Scientist: The target is Cornifelin from Brachionus: MIIGEQPTRDVWDFENEWNEGLCGCCNNKNECLYAYFCYPCFVCKLYERAGESCCTPLFIPTSVVILRSKLRTGFRINGSICEDFLAACFCPCCVAIQISNEMSQQGI

The starting design is a 91-residue minibinder: DSEGEEQEALEALKELYERFGDPDLKKAIEAFENGDPNAHIMLQRVLIRYLAVYDPEQAEFLAKHAKGKAPSARVLKRMARNILRAARAAN

Folding the sequences together gives this model.
Amino acid sequence: MIIGEQPTRDVWDFENEWNEGLCGCCNNKNECLYAYFCYPCFVCKLYERAGESCCTPLFIPTSVVILRSKLRTGFRINGSICEDFLAACFCPCCVAIQISNEMSQQGI
Amino acid sequence: DSEGEEQEALEALKELYERFGDPDLKKAIEAFENGDPNAHIMLQRVLIRYLAVYDPEQAEFLAKHAKGKAPSARVLKRMARNILRAARAAN
């Protein structure tokens, strides 16, 4: 068994970044309008795309924070749960759109 | 600029091929150069196999959630570069 030098990556020290920044939330006008006008439906569809029940966000406060954290871990995107919460505090629609854009770029 | 992202992705994929010499990767790169509509999916499948060696949990996550839609060139570039970084560190 060869135990080589580990990469510089720790378990939680992920190397990737979000494909779209939080401030790029209105680059796609149609998606921005959909997220703004029908936010619960938009988040419901995000959960469904992520393999969860689309009803889950109806029962969970801070649903976009939870989804953002799950996807950060799955896509190995750097960040912290505190940053996920703060982003959602400033602009939950922007967080939802960032998640949507990321999943689309990943092929989901 | 999508043309810039595709060129950067192509460079990273060719570097990966230079390291591993995988004929399946070569076929996928040729499809990507030729503009095959399925090239991005072909590349994703090959790259997930490589990723499974270095990060099996992420590979399983990506394979589980893939829905047959094409990932972007930026994502393909990122995957190739991460695999190269992991392979160099394992050296």

Where do they meet?

Colleague: The binder's fourth helix lies against target Ala50, Gly74, Phe75 and Arg76. The loop after it runs along target residues Gln105 to Ile108, and the fifth helix reaches the target loop from Glu15 to Asn19, as well as Glu102. All structures and binding effects here are computed, and only experiments could confirm them.

Scientist: What does the first trial, Q58R with P71E, do?

Colleague: It is predicted to diminish binding sharply. Binder Gln58, in the fourth helix, hydrogen-bonds to the backbone of target Phe75 and rests against Arg76, while the loop's Pro71 touches target Gln106. The variant has no reliable placement. Arginine beside Arg76 could be repelled, and losing proline could loosen the loop, but the effects can't be separated.

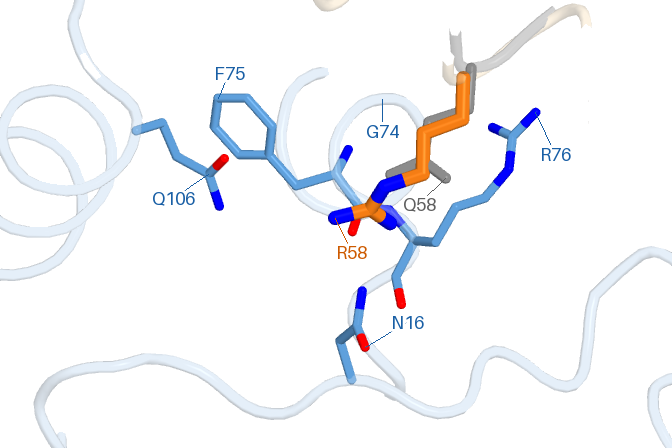
Q58R near target Phe75 and Arg76, overlaid on the earlier pose, with the old side chain gray, the new one orange and target residues blue. Throughout, dashed lines are the polar contacts of just the one model drawn; only those that persist from model to model count as bonds in the text.

Scientist: What about F61W with A70I?

Colleague: The modelled interaction gets much weaker. Binder Phe61, in the fourth helix, lies over target Gly74 and Phe75, and the loop's Ala70 only grazes target Ser104 and Gly107. Both replacements are bulkier, so crowding is plausible, though no trustworthy complex emerges to show it.

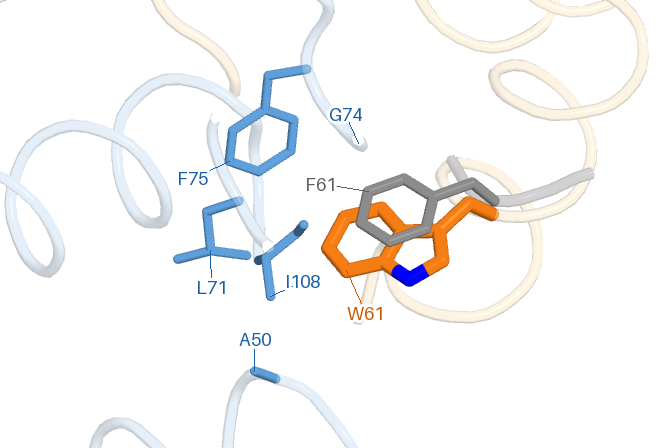
F61W with target Leu71, Gly74 and Phe75.

Scientist: And S72E together with R85K?

Colleague: Computed binding goes down. At binder loop position 72, glutamate keeps the backbone-to-backbone hydrogen bond with target Gln105 but loses serine's side-chain bond to it. In the fifth helix, Lys85 forms a salt bridge with target Glu15, which Arg85 hardly reached. Perhaps the lost bond matters more than the new charge pair.

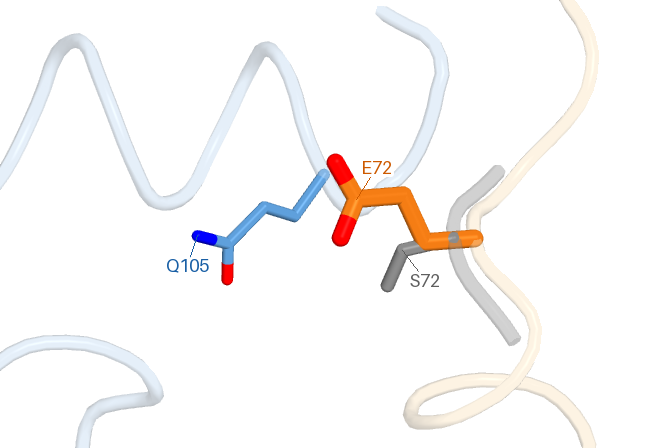
S72E beside target Gln105.

Scientist: How do Q58K and K67Q fare?

Colleague: They are expected to hurt badly, leaving the binder without a dependable pose. Its Gln58 bonded to the target's Phe75 backbone, and its loop residue Lys67 leaned on target Ile108. Lysine at 58 would again put positive charge near target Arg76, though either substitution could be responsible.

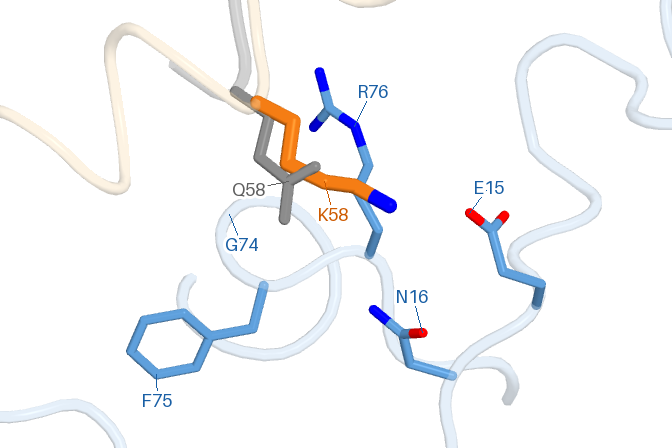
Q58K overlaid on the earlier pose, near target Asn16, Phe75 and Arg76.

Scientist: What happens with V75N alone?

Colleague: It is computed to be unfavorable. Binder Val75, in the fifth helix, nestles against target Gln105 and Gln106. Asparagine keeps those contacts and adds a hydrogen bond to Gln106. A polar group gives up bonds to water when it enters an interface, so the new bond may not repay that cost.

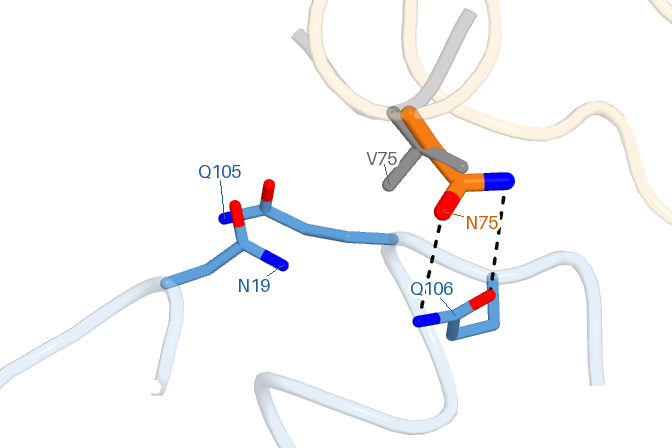
V75N with target Gln105 and Gln106.

Scientist: And Q58Y?

Colleague: That is predicted to boost binding. Like glutamine, binder Tyr58 bonds to the backbone of target Phe75 and touches Arg76. It also lies against Phe75 and hydrogen-bonds to target Asn16. A broad ring with a polar tip seems to suit this mixed surface. The working design now carries Tyr58.

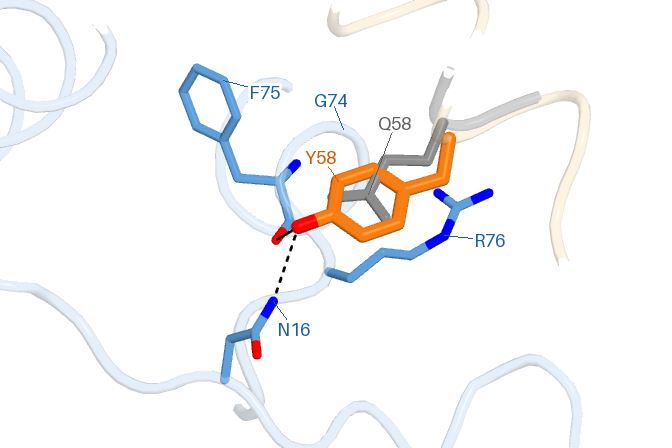
Q58Y among target Asn16, Phe75 and Arg76.

Scientist: What does V75Q do to that design?

Colleague: Computed binding drops steeply, and no credible bound arrangement remains. Glutamine is longer and more polar than the binder's valine. As with asparagine, I infer that the spot against target Gln105 and Gln106 prefers a compact, nonpolar group.

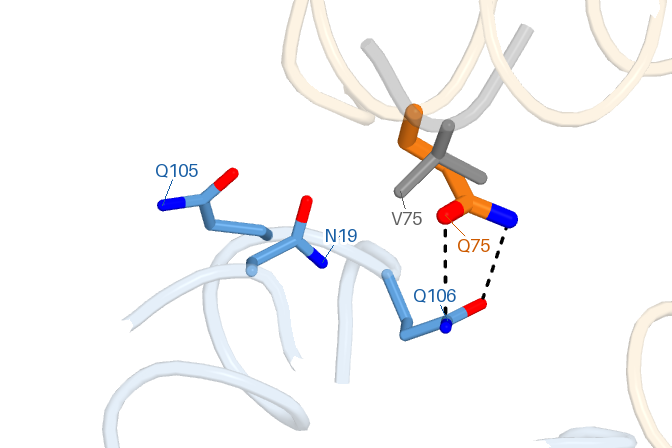
V75Q next to target Gln105 and Gln106.

Scientist: How about K67Q with R74K?

Colleague: The pair is computed to be strongly unfavorable, with the binder's position left uncertain. Its Lys67 now only brushes target Gly107 and Ile108, whereas Arg74, in the fifth helix, touches target Asn19 and bonds to its backbone. Lysine keeps the charge but lacks arginine's flat end, which may matter, though K67Q could also contribute.

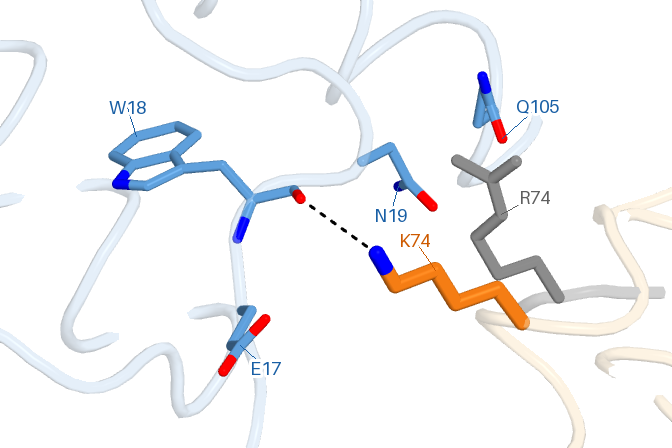
R74K near target Glu17, Trp18 and Asn19.

Scientist: And F61W combined with R74N?

Colleague: Together they are expected to hurt a great deal. The binder exchanges the ring covering target Gly74 and Phe75 for a larger one, and shortens the side chain reaching target Asn19. No convincing complex forms. Both tryptophan variants fare poorly, but each includes another change.

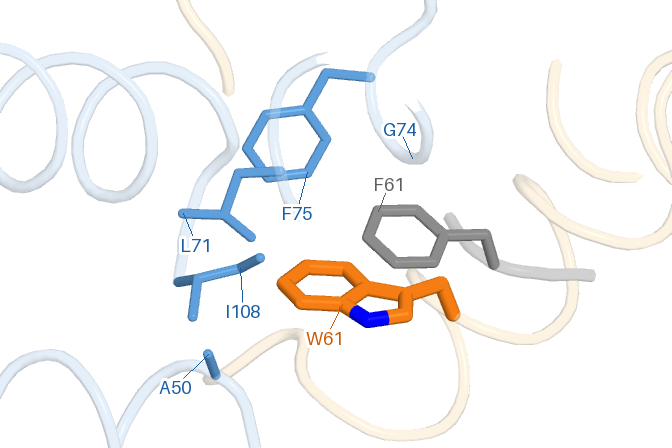
F61W with target Ala50, Gly74 and Phe75.

Scientist: What comes of V53I?

Colleague: Computed binding is essentially unchanged. Binder position 53 is in the third helix, and neither valine nor isoleucine makes lasting contact with the target, so the extra carbon probably has little to act on. The working design keeps valine.

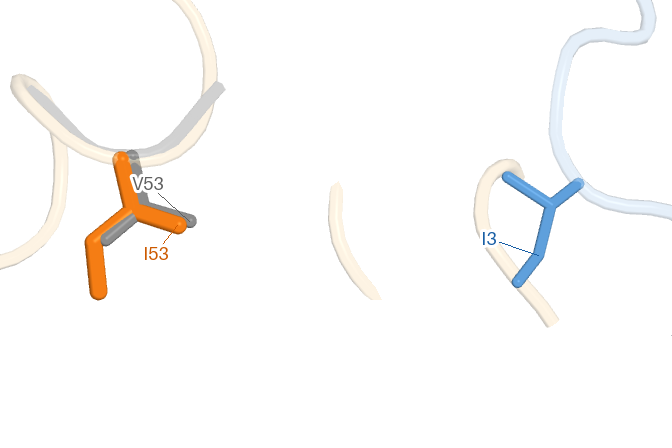
V53I with target Ile3.

Scientist: What about F61Y?

Colleague: The modelled interaction gets far weaker, and the binder finds no reliable placement. The only addition is a hydroxyl on the ring that covered target Gly74 and Phe75. That suggests a close, nonpolar fit, with little room or no bonding partner for a polar tip.

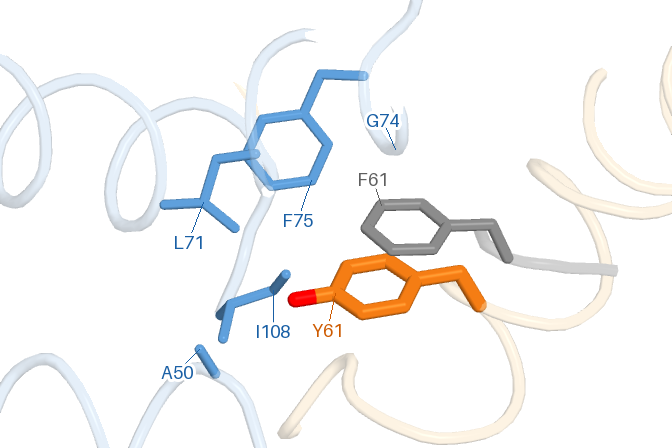
F61Y near target Leu71, Gly74 and Phe75.

Scientist: How do R74F and R85H turn out?

Colleague: The modelled interaction gets stronger. Binder Phe74 stays against target Asn19, giving up arginine's backbone hydrogen bond. Binder Arg85, which in the working design forms a salt bridge with target Glu15, becomes a histidine that touches and hydrogen-bonds to that residue. Binder Ser72 also gains a bond to the backbone of target Gln105. Rings may settle here more readily than flexible arginines, but neither substitution can be credited alone. Both join the working design.

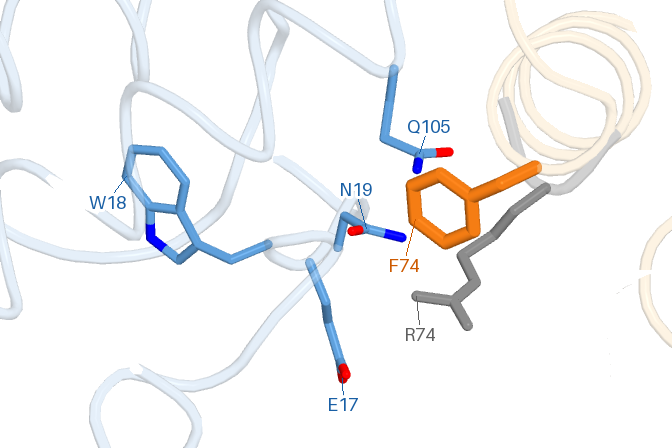
R74F beside target Trp18, Asn19 and Gln105.

Scientist: And P71T?

Colleague: It is predicted to diminish binding greatly. Binder Pro71 only skims target residues 105 to 107, and threonine makes no stable contact. The wider changes are elsewhere: binder Phe61 loses target Gly74, Leu62 loses target Phe75, and His65 loses its bond to the target's Ala50 backbone, while binder Phe74 picks up target Gln105. Proline's rigidity may hold the loop so that the fourth helix sits properly.

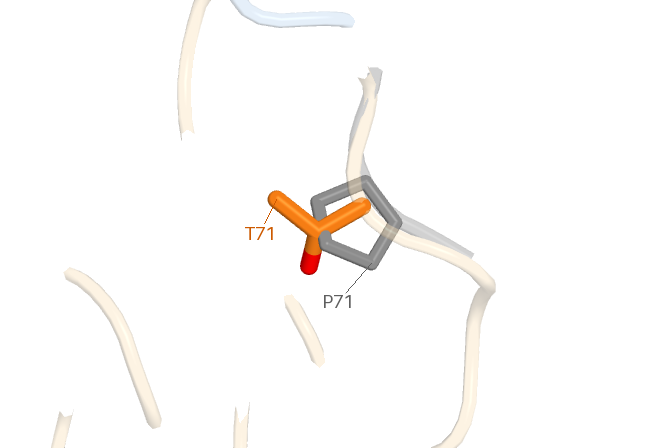
P71T, with the old binder overlaid on the new pose and no target residue near enough to draw.

Scientist: What does V75H give?

Colleague: Computed binding goes down a long way, without a trustworthy pose. A polar ring replaces the binder's valine against target Gln105 and Gln106. Asparagine, glutamine and histidine all fit the same reading, that this position favors something small and hydrophobic.

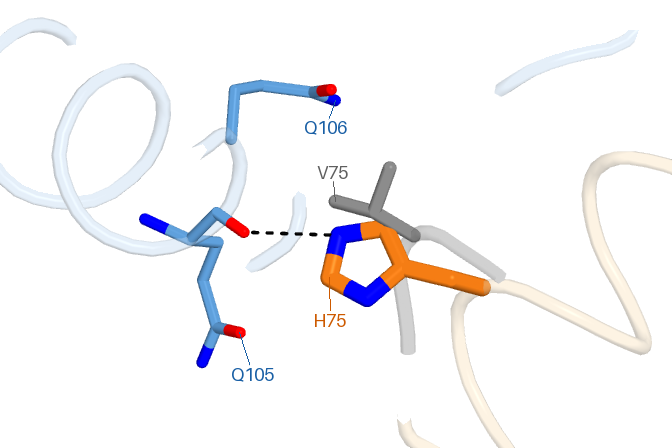
V75H with target Gln105 and Gln106.

Scientist: How about F61L with L62W?

Colleague: That combination is computed to be highly unfavorable. These neighbors in the binder's fourth helix both contact target Phe75, and Phe61 also covers Gly74. Shrinking one and enlarging the other probably spoils their joint fit, although the variant's placement is too uncertain to say how.

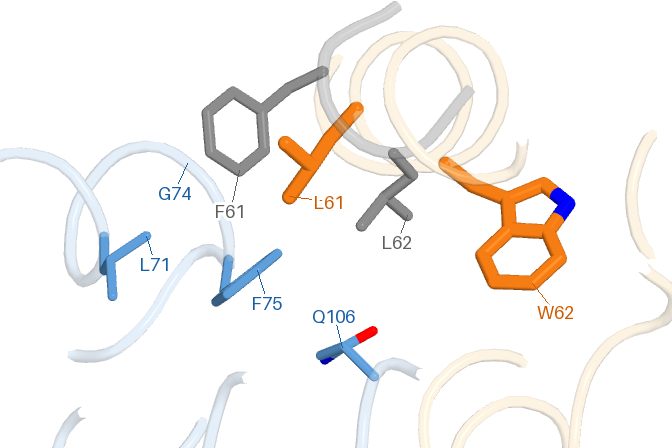
F61L and L62W near target Gly74 and Phe75.

Scientist: And Y58F with F61L?

Colleague: They are expected to hurt severely, and no dependable complex results. Phenylalanine at binder position 58 lacks the hydroxyl that bonds to target Asn16, while leucine at 61 removes the flat ring over target Gly74 and Phe75. Either loss might be enough.

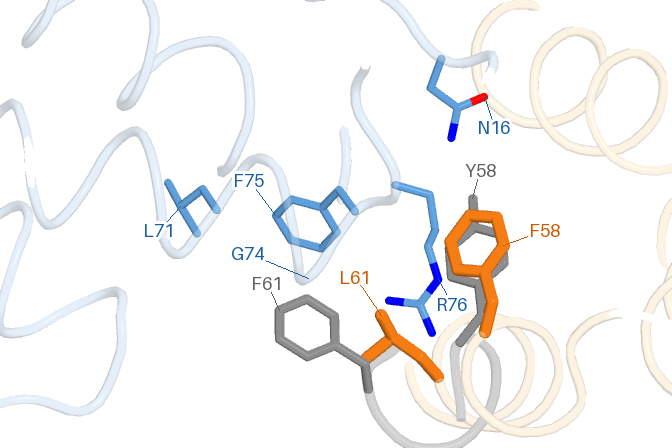
Y58F and F61L with target Asn16, Gly74, Phe75 and Arg76.

Scientist: What happens with Y58L and K69H?

Colleague: The modelled interaction weakens drastically, leaving the pose unresolved. Binder Tyr58 spanned target Asn16, Phe75 and Arg76, and the loop's Lys69 rested on target Gly107. Both replacements have less reach, but this trial can't divide the effect between them.

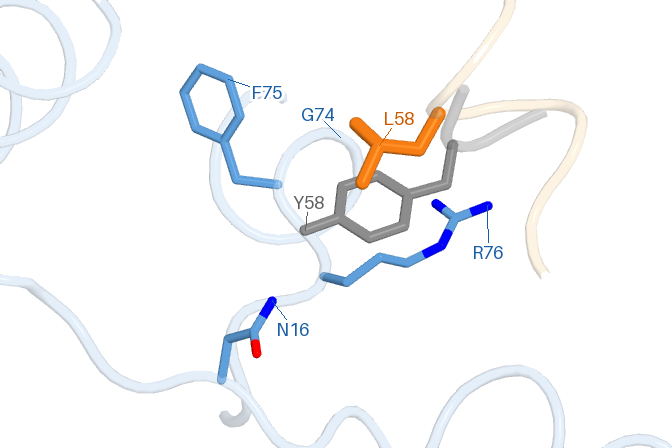
Y58L overlaid on the earlier pose, near target Asn16, Phe75 and Arg76.

Scientist: What about E57S with S72G?

Colleague: Computed binding falls heavily, with no credible placement. Binder Glu57, in the fourth helix, has only marginal contact with target Arg76, whereas Ser72 bonds to both the backbone and side chain of target Gln105. Glycine removes the hydroxyl and makes the loop more flexible. That seems the likelier cause, though losing negative charge near Arg76 could count too.

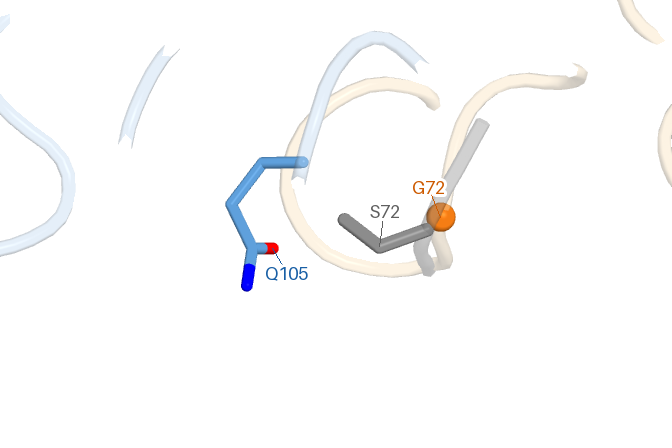
S72G overlaid on the earlier pose, beside target Gln105.

Scientist: And Y58L by itself?

Colleague: It is predicted to diminish binding markedly, again without a reliable pose, so this substitution could account for the result with K69H. Leucine at binder position 58 can't hydrogen-bond to target Asn16 and has no ring to lay against Phe75 and Arg76. Since glutamine also supports a complex, hydrophobicity alone appears insufficient here.

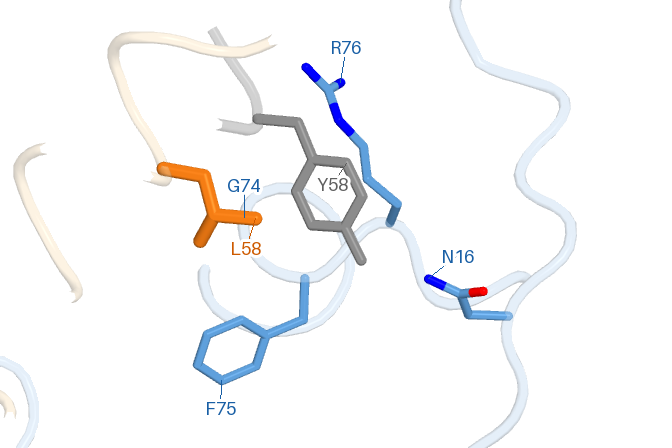
Y58L with target Asn16, Gly74, Phe75 and Arg76.

Scientist: Which design comes out best overall?

Colleague: The one carrying Q58Y, R74F and R85H. Its predicted binding is far better than the starting design's, and its interface is modelled with confidence. Its sequence is: DSEGEEQEALEALKELYERFGDPDLKKAIEAFENGDPNAHIMLQRVLIRYLAVYDPEYAEFLAKHAKGKAPSAFVLKRMARNILHAARAAN

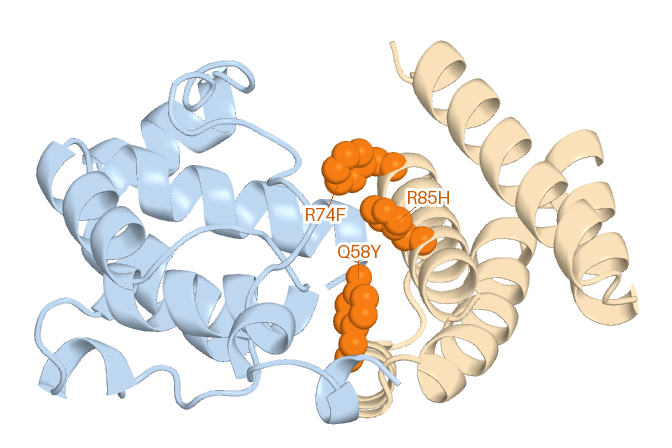
The final complex, with the target pale blue, the binder pale orange and the side chains that differ from the start as orange spheres.

Scientist: So what does this target want from a binder?

Colleague: Around target Gly74, Phe75 and Arg76, the predictions favor tyrosine at binder position 58, whose hydroxyl reaches target Asn16, and an unmodified phenylalanine at 61. Binder Leu62 adds nonpolar contact, and Asp55 pairs with target Arg76. Near target Gln105 and Gln106, they favor a rigid Pro71, a hydrogen-bonding Ser72 and a compact, nonpolar Val75 in the binder.

Along the target's Glu15 to Asn19 loop, they favor binder Phe74 and His85, supported only as a pair. The binder's Arg78, which bridges to target Glu102, and its hydrogen-bonding His65 and Asn82 also carry the interface, but their alternatives are untested.

The predictions argue against leucine at 58, a hydroxyl on the ring at 61, threonine at 71 and polar replacements at 75. Positive charge at 58, other ring sizes at 61 and replacing Ser72 also look risky, though those appear only alongside other substitutions.